Biochemist: The target is a VapC toxin family PIN domain ribonuclease from an Acidobacteriota bacterium.

Target sequence: MIVYLDSSSLLKLYLADEAGGDEVRQVLAMADTAATSSVAYTEARSTFARRRRERKLSHELFRIIRSEFDADWPHYFAVEPTAGLFNEAGELAEKYRLRALDAIHLASFVAVARAIGSPEVEFSSFDSRLNRAAASALRSIKRVRKLP

Starting minibinder: DANDELIEFVLEKFKEAAAAEDLPAAFKELKADAFDKAEELSKKLGGQLIFGSSWEKKDGKTIHYVMAILSEDAPLYMKLEADEDGNVELETKR

Modelled complex:
Amino acid sequence: MIVYLDSSSLLKLYLADEAGGDEVRQVLAMADTAATSSVAYTEARSTFARRRRERKLSHELFRIIRSEFDADWPHYFAVEPTAGLFNEAGELAEKYRLRALDAIHLASFVAVARAIGSPEVEFSSFDSRLNRAAASALRSIKRVRKLP
Amino acid sequence: DANDELIEFVLEKFKEAAAAEDLPAAFKELKADAFDKAEELSKKLGGQLIFGSSWEKKDGKTIHYVMAILSEDAPLYMKLEADEDGNVELETKR
């Protein structure tokens, strides 16, 4: 089983002051691997830097989190931002009225579900609109695969 | 077929990467090579590639995950494992 983490879920693994980190760790404990989008790297690095500028992280804690994230990054199953992915993300953004990065995450999740099989992947996000879109997108995959 | 070509390409490269002295560097190179091959095959099918991969070392095994959608009709998932003795196992899904 693979768990797909959007940026909201991924960041909770590194930012101790955010609620929900234990929920993400519980889902990870049941998964064989964690997946996300390559854009989440930049989203995370931008967030760490912003938290440092706002003095919500000490200089030392910022450096530690950045180092841990960089060491972990190669081991996340990262979906790459290809032209094919962006085209699919555009379709999903229109269908589900999503912001650009949310649509990229949804497209990345759908791609993993198509490749491994929808029962084998879970979606983890703290955005209720994105969670509803992910559930709807999975149902669409199941209907297409049942057609002759 | 195109998925079989990609599987064979990645399997050959994985055997080399799993035996390398510098695993992070070897798998970075494997990812680049696999992406280029997948892009070539996707273009031949008239598709738009979607691609992802990762690797890890766990319980004495080196494990590589690859996902590719070469076209709408050509999804592919691979899991490759190499043990400490160099034995390789391959799992695929389509």

Structural biologist: Each effect comes from comparing modelled interfaces, so structures and outcomes alike are computed rather than measured.

Biochemist: With the starting binder as the reference, would binding stay the same if K31Y were the only difference?

Structural biologist: No, it is predicted to fall sharply. Lys31, in the binder's second helix, rests against target Glu80 and forms a salt bridge with it. Tyrosine has no charge and finds no lasting contact, so the lost pairing probably explains the drop.

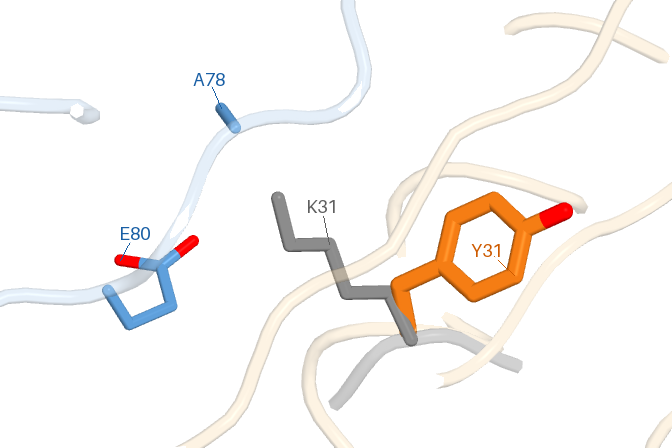
K31Y near target Ala78 and Glu80, with the old side chain gray, the new one orange and target residues blue. Each close-up shows one of several predicted models, with close polar atoms joined by dashes; only those that persist from model to model count as bonds in the text.

Biochemist: Would K93A be a gain or a loss for binding?

Structural biologist: Neither, by prediction, so the reference stands. Lys93, in the binder's fourth strand, lies against target Ile116, while alanine only grazes Ala115 and Ile116. That packing seems dispensable.

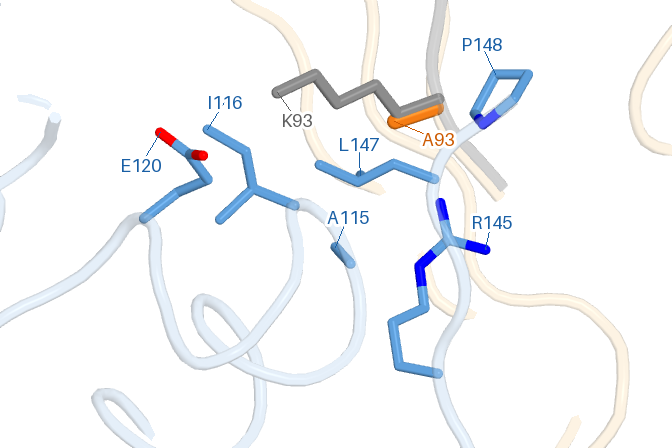
K93A with nearby target residues, including Ala115 and Ile116.

Biochemist: Is S53L likely to strengthen binding?

Structural biologist: No, it is expected to weaken it. Either residue in this first-strand position only brushes target Tyr76, Phe77 and Ala78, so the contacts don't explain the loss.

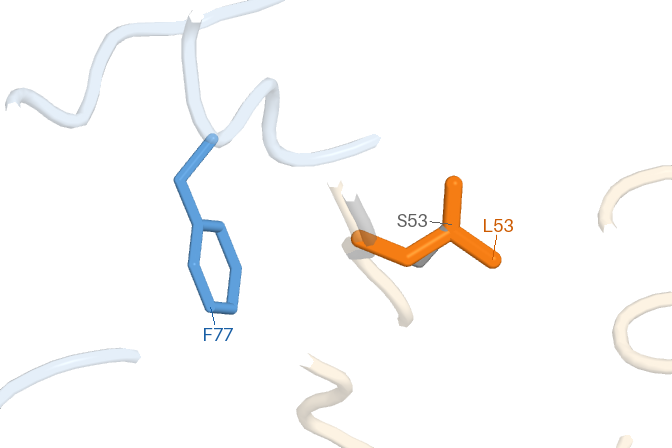
S53L beside target Phe77.

Biochemist: If V66G were the only change, would binding remain the same?

Structural biologist: No, predicted binding increases, and this design becomes the reference. Valine and glycine, in the binder's second strand, both make only marginal contact with target Phe77, which leaves the gain unexplained.

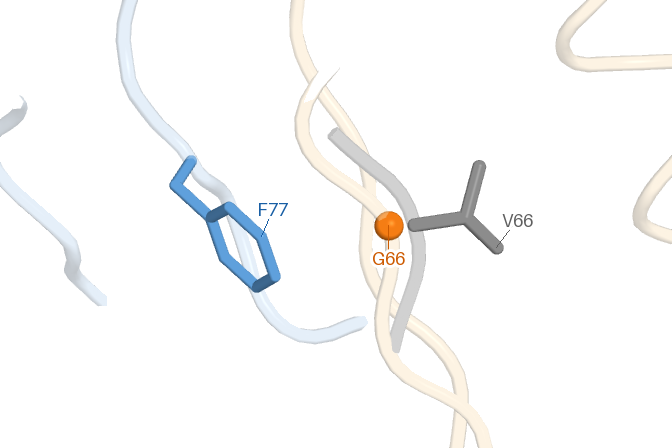
V66G beside target Phe77.

Biochemist: Would adding S54I be a gain or a loss?

Structural biologist: A large predicted loss. Ser54, in the binder's first strand, fits against target His75 and Phe77. With isoleucine, the binder can't be placed reliably on the target. Perhaps a larger, branched side chain doesn't fit there.

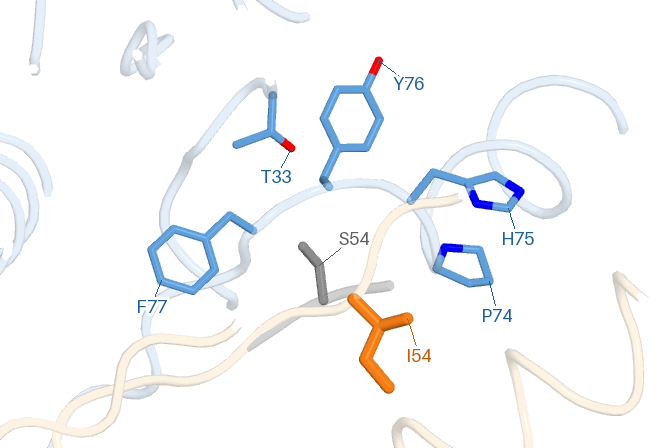
S54I among target residues including His75 and Phe77.

Biochemist: Is E56K likely to improve binding?

Structural biologist: Yes, the prediction improves, and the edit joins V66G in the reference. Binder Glu56, in the first strand, hardly reaches target Asp32 and His75, whereas lysine hydrogen-bonds to the Asp32 backbone. A positive charge probably also suits that acidic neighbor better than a negative one.

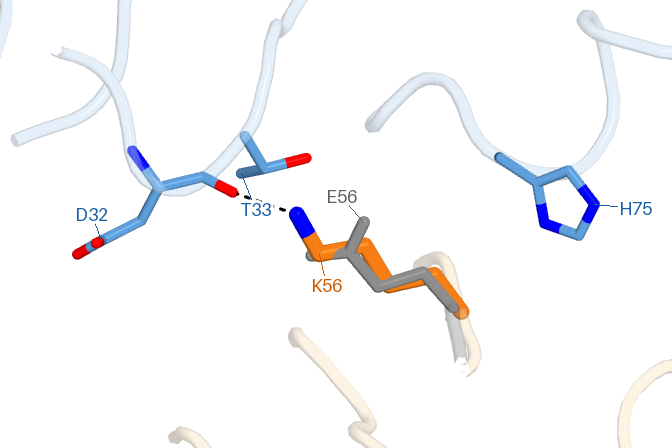
E56K with target Asp32, Thr33 and His75.

Biochemist: If only G52A separated a design from this reference, would binding be unchanged?

Structural biologist: No, it is predicted to rise, so G52A is carried forward too. Glycine in this first-strand position skims target Phe77, Ala78 and Val79. Alanine settles against Phe77 and Val79, its methyl group plausibly filling a small hydrophobic gap. Binder Tyr77 also gains contact with target Ile2.

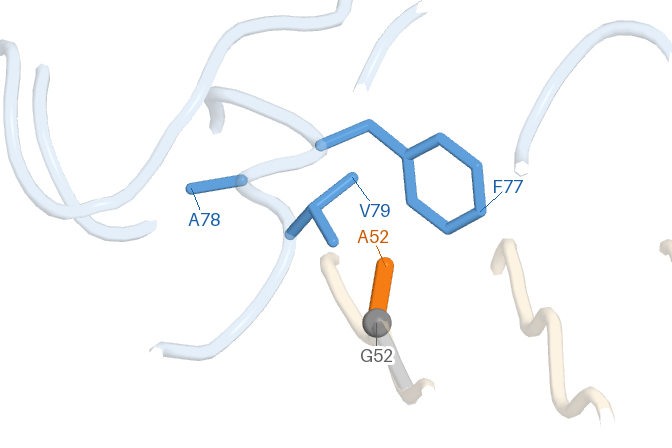
G52A with target Phe77, Ala78 and Val79.

Biochemist: Is R94Q a gain or a loss?

Structural biologist: Neither in the predictions, so arginine stays. The binder's last residue trades a glancing contact with target Ala115 for one with Arg145, and seems to contribute little either way.

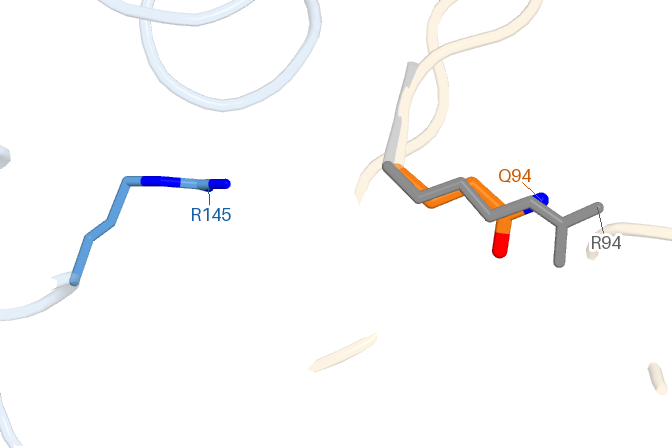
R94Q near target Arg145.

Biochemist: Is M67W likely to strengthen binding?

Structural biologist: No, modelled binding is far weaker. Met67, in the binder's second strand, nestles among target Phe77, Val79, Ala111 and Ala115. Tryptophan keeps Phe77 but exchanges the others for Ile2 and Ile116. Binder Tyr65 also loses its packing and hydrogen bond with target Asp32, and binder Ile69 loses target Ala111. The rigid rings seem to disturb a patch that flexible methionine fits.

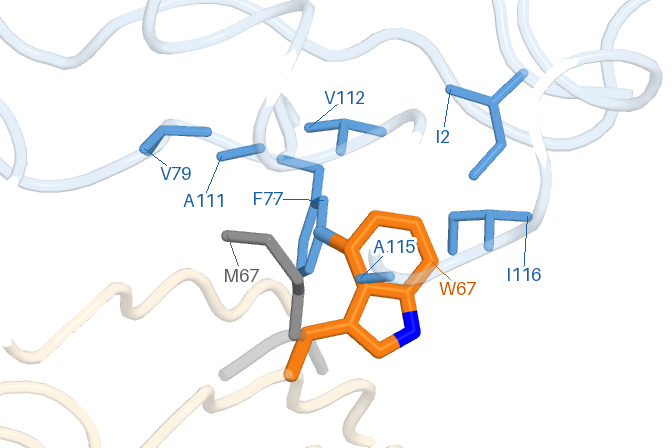
M67W among target residues including Ile2, Phe77, Val79 and Ile116.

Biochemist: With M67Y instead, would binding match the reference?

Structural biologist: No, it is predicted to drop steeply. Methionine's hydrophobic contacts give way to an arrangement too uncertain to interpret. Both aromatic replacements fare badly, suggesting that shape matters here as well as hydrophobicity.

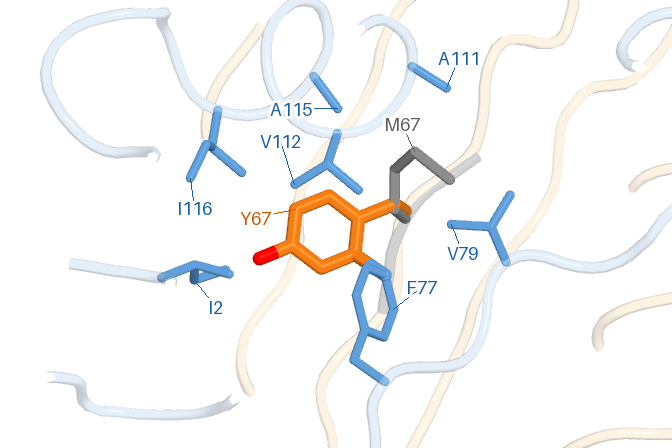
M67Y among target residues including Phe77, Val79, Ala111 and Ala115.

Biochemist: Would Q48E help or hurt?

Structural biologist: Neither, as computed, and glutamine stays. Gln48, in a binder loop, touches target Gly84 and hydrogen-bonds to Asn87. Glutamate gives up the Gly84 packing but still bonds to Asn87, which may be enough.

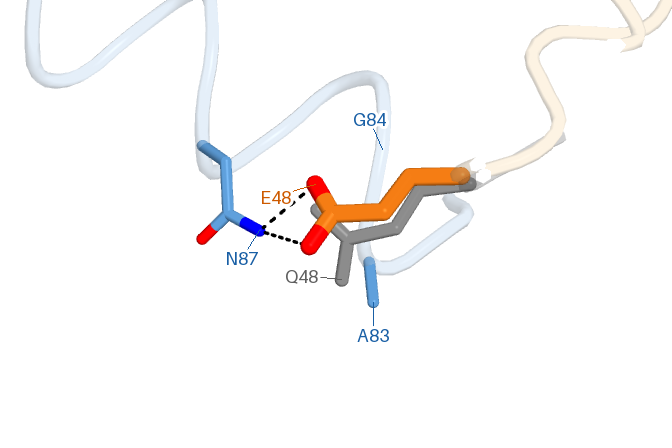
Q48E with target Ala83, Gly84 and Asn87.

Biochemist: Is K93R likely to tighten binding?

Structural biologist: No, it is expected to weaken it greatly. Lysine's packing against target Ile116 is replaced by a hydrogen bond to that residue's backbone and a salt bridge with target Glu120. Meanwhile, binder Gln48, Tyr65 and Met67 lose their respective hydrogen bond to target Asn87, packing with Asp32 and packing with Val79, although binder Tyr77 gains target Phe77. Since alanine is tolerated here, arginine's new interactions may be pulling the binder out of position.

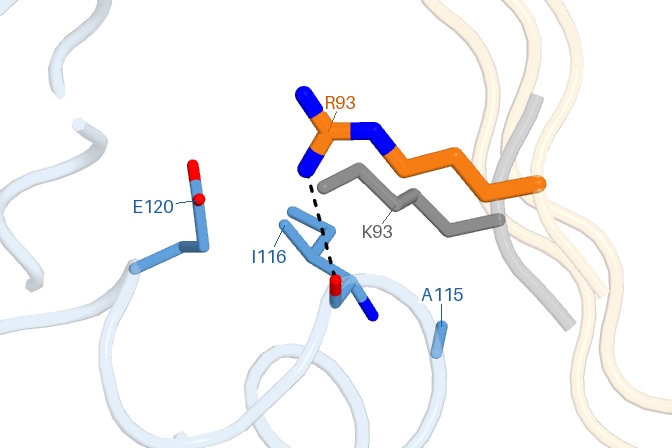
K93R with target Ala115, Ile116 and Glu120.

Biochemist: If R94E were the only difference, would binding remain the same?

Structural biologist: Yes, predicted binding is about the same, and the reference holds. Glutamate keeps arginine's faint contact with target Ala115 and brushes Arg145 without forming a salt bridge. Charge seems to matter little at this terminus.

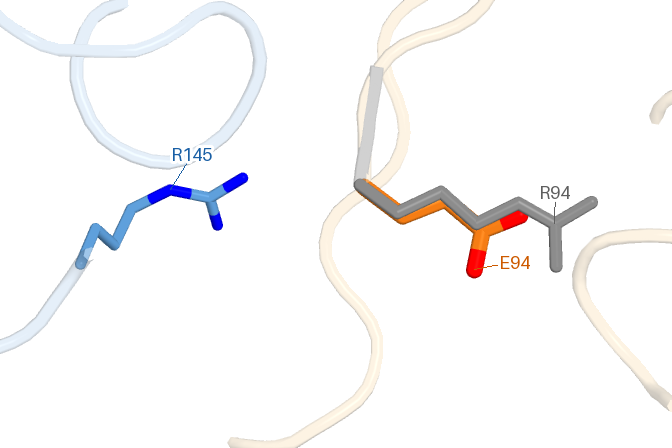
R94E near target Arg145.

Biochemist: Would L49H be a gain or a loss?

Structural biologist: A heavy loss, by prediction. The backbone of Leu49, in a binder loop, hydrogen-bonds to target Thr82, which histidine scarcely touches. Binder Lys31 and Phe35 stop packing against target Glu80 and Thr82, and binder Gln48 loses its bond to target Asn87. New contacts from binder Ala68 to target Phe77 and binder Leu70 to target Ala111 don't compensate. Leucine's side chain may help hold the loop in place.

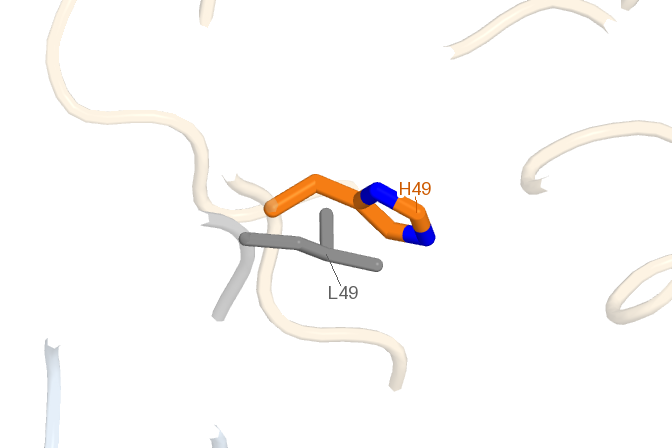
L49H, with no target residue close enough to be drawn.

Biochemist: Is P75K likely to strengthen binding?

Structural biologist: No, computed binding is much weaker. Pro75, in the binder's third strand, lightly touches target Arg114 and Ala115. Lysine hydrogen-bonds to the Arg114 backbone but brings its positive charge near target Arg145. Binder Ala68 and Leu70 gain contacts, while binder Lys31 loses its packing with target Glu80 and binder Tyr65 lets go of target Asp32. Repulsion, the loss of proline's rigidity, or both could be responsible.

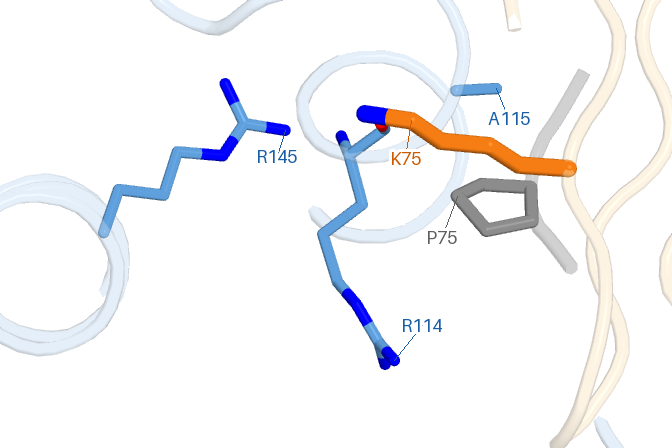
P75K with target Arg114, Ala115 and Arg145.

Biochemist: With W55Q as the sole change, would binding hold steady?

Structural biologist: No, a large decrease is predicted. Trp55, in the binder's first strand, lies against target His75 and hydrogen-bonds to it through the binder backbone. With glutamine, no dependable binding arrangement emerges. Glutamine could offer the same backbone bond, so the missing aromatic side chain is the likelier cause.

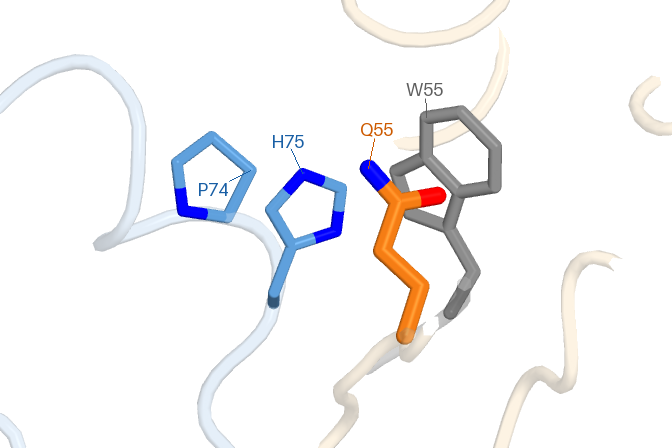
W55Q with target Pro74 and His75.

Biochemist: Which design ranks best overall?

Structural biologist: V66G+E56K+G52A, which has a confidently modelled interface and is predicted to bind far better than the start.

Its sequence: DANDELIEFVLEKFKEAAAAEDLPAAFKELKADAFDKAEELSKKLGGQLIFASSWKKKDGKTIHYGMAILSEDAPLYMKLEADEDGNVELETKR

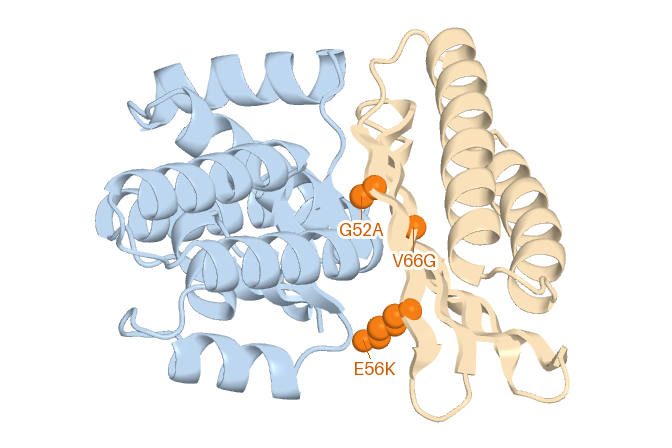
The whole complex, with the target pale blue, the binder pale orange and the V66G+E56K+G52A positions as orange spheres.

Biochemist: What does this target want from a binder?

Structural biologist: The predictions favor a binder strand running along target residues 75 to 82, held by backbone hydrogen bonds from binder Leu49, Phe51 and Trp55. They prefer small residues facing target Phe77, with alanine at binder position 52 and serine at 54. Binder Ile50, flexible Met67, Ile69 and Tyr77 cover the largely hydrophobic surface around target Val79, Leu85, Ala111 and Ala115. Lysines suit the acidic spots, with binder Lys31 at target Glu80, and binder Lys56 and Lys79 joining Tyr65 at target Asp32. Binder Ser53 and Gly66 are also favored, for reasons the contacts don't reveal.

On the binder, the predictions argue against bulk at 54, aromatics at 67, arginine at 93, and the tested replacements of Lys31, Leu49, Trp55 and Pro75. They tolerate glutamate at 48, alanine at 93 and changes of charge at 94. A new polar contact at the edge appears worthwhile only when the rest of the interface stays in place.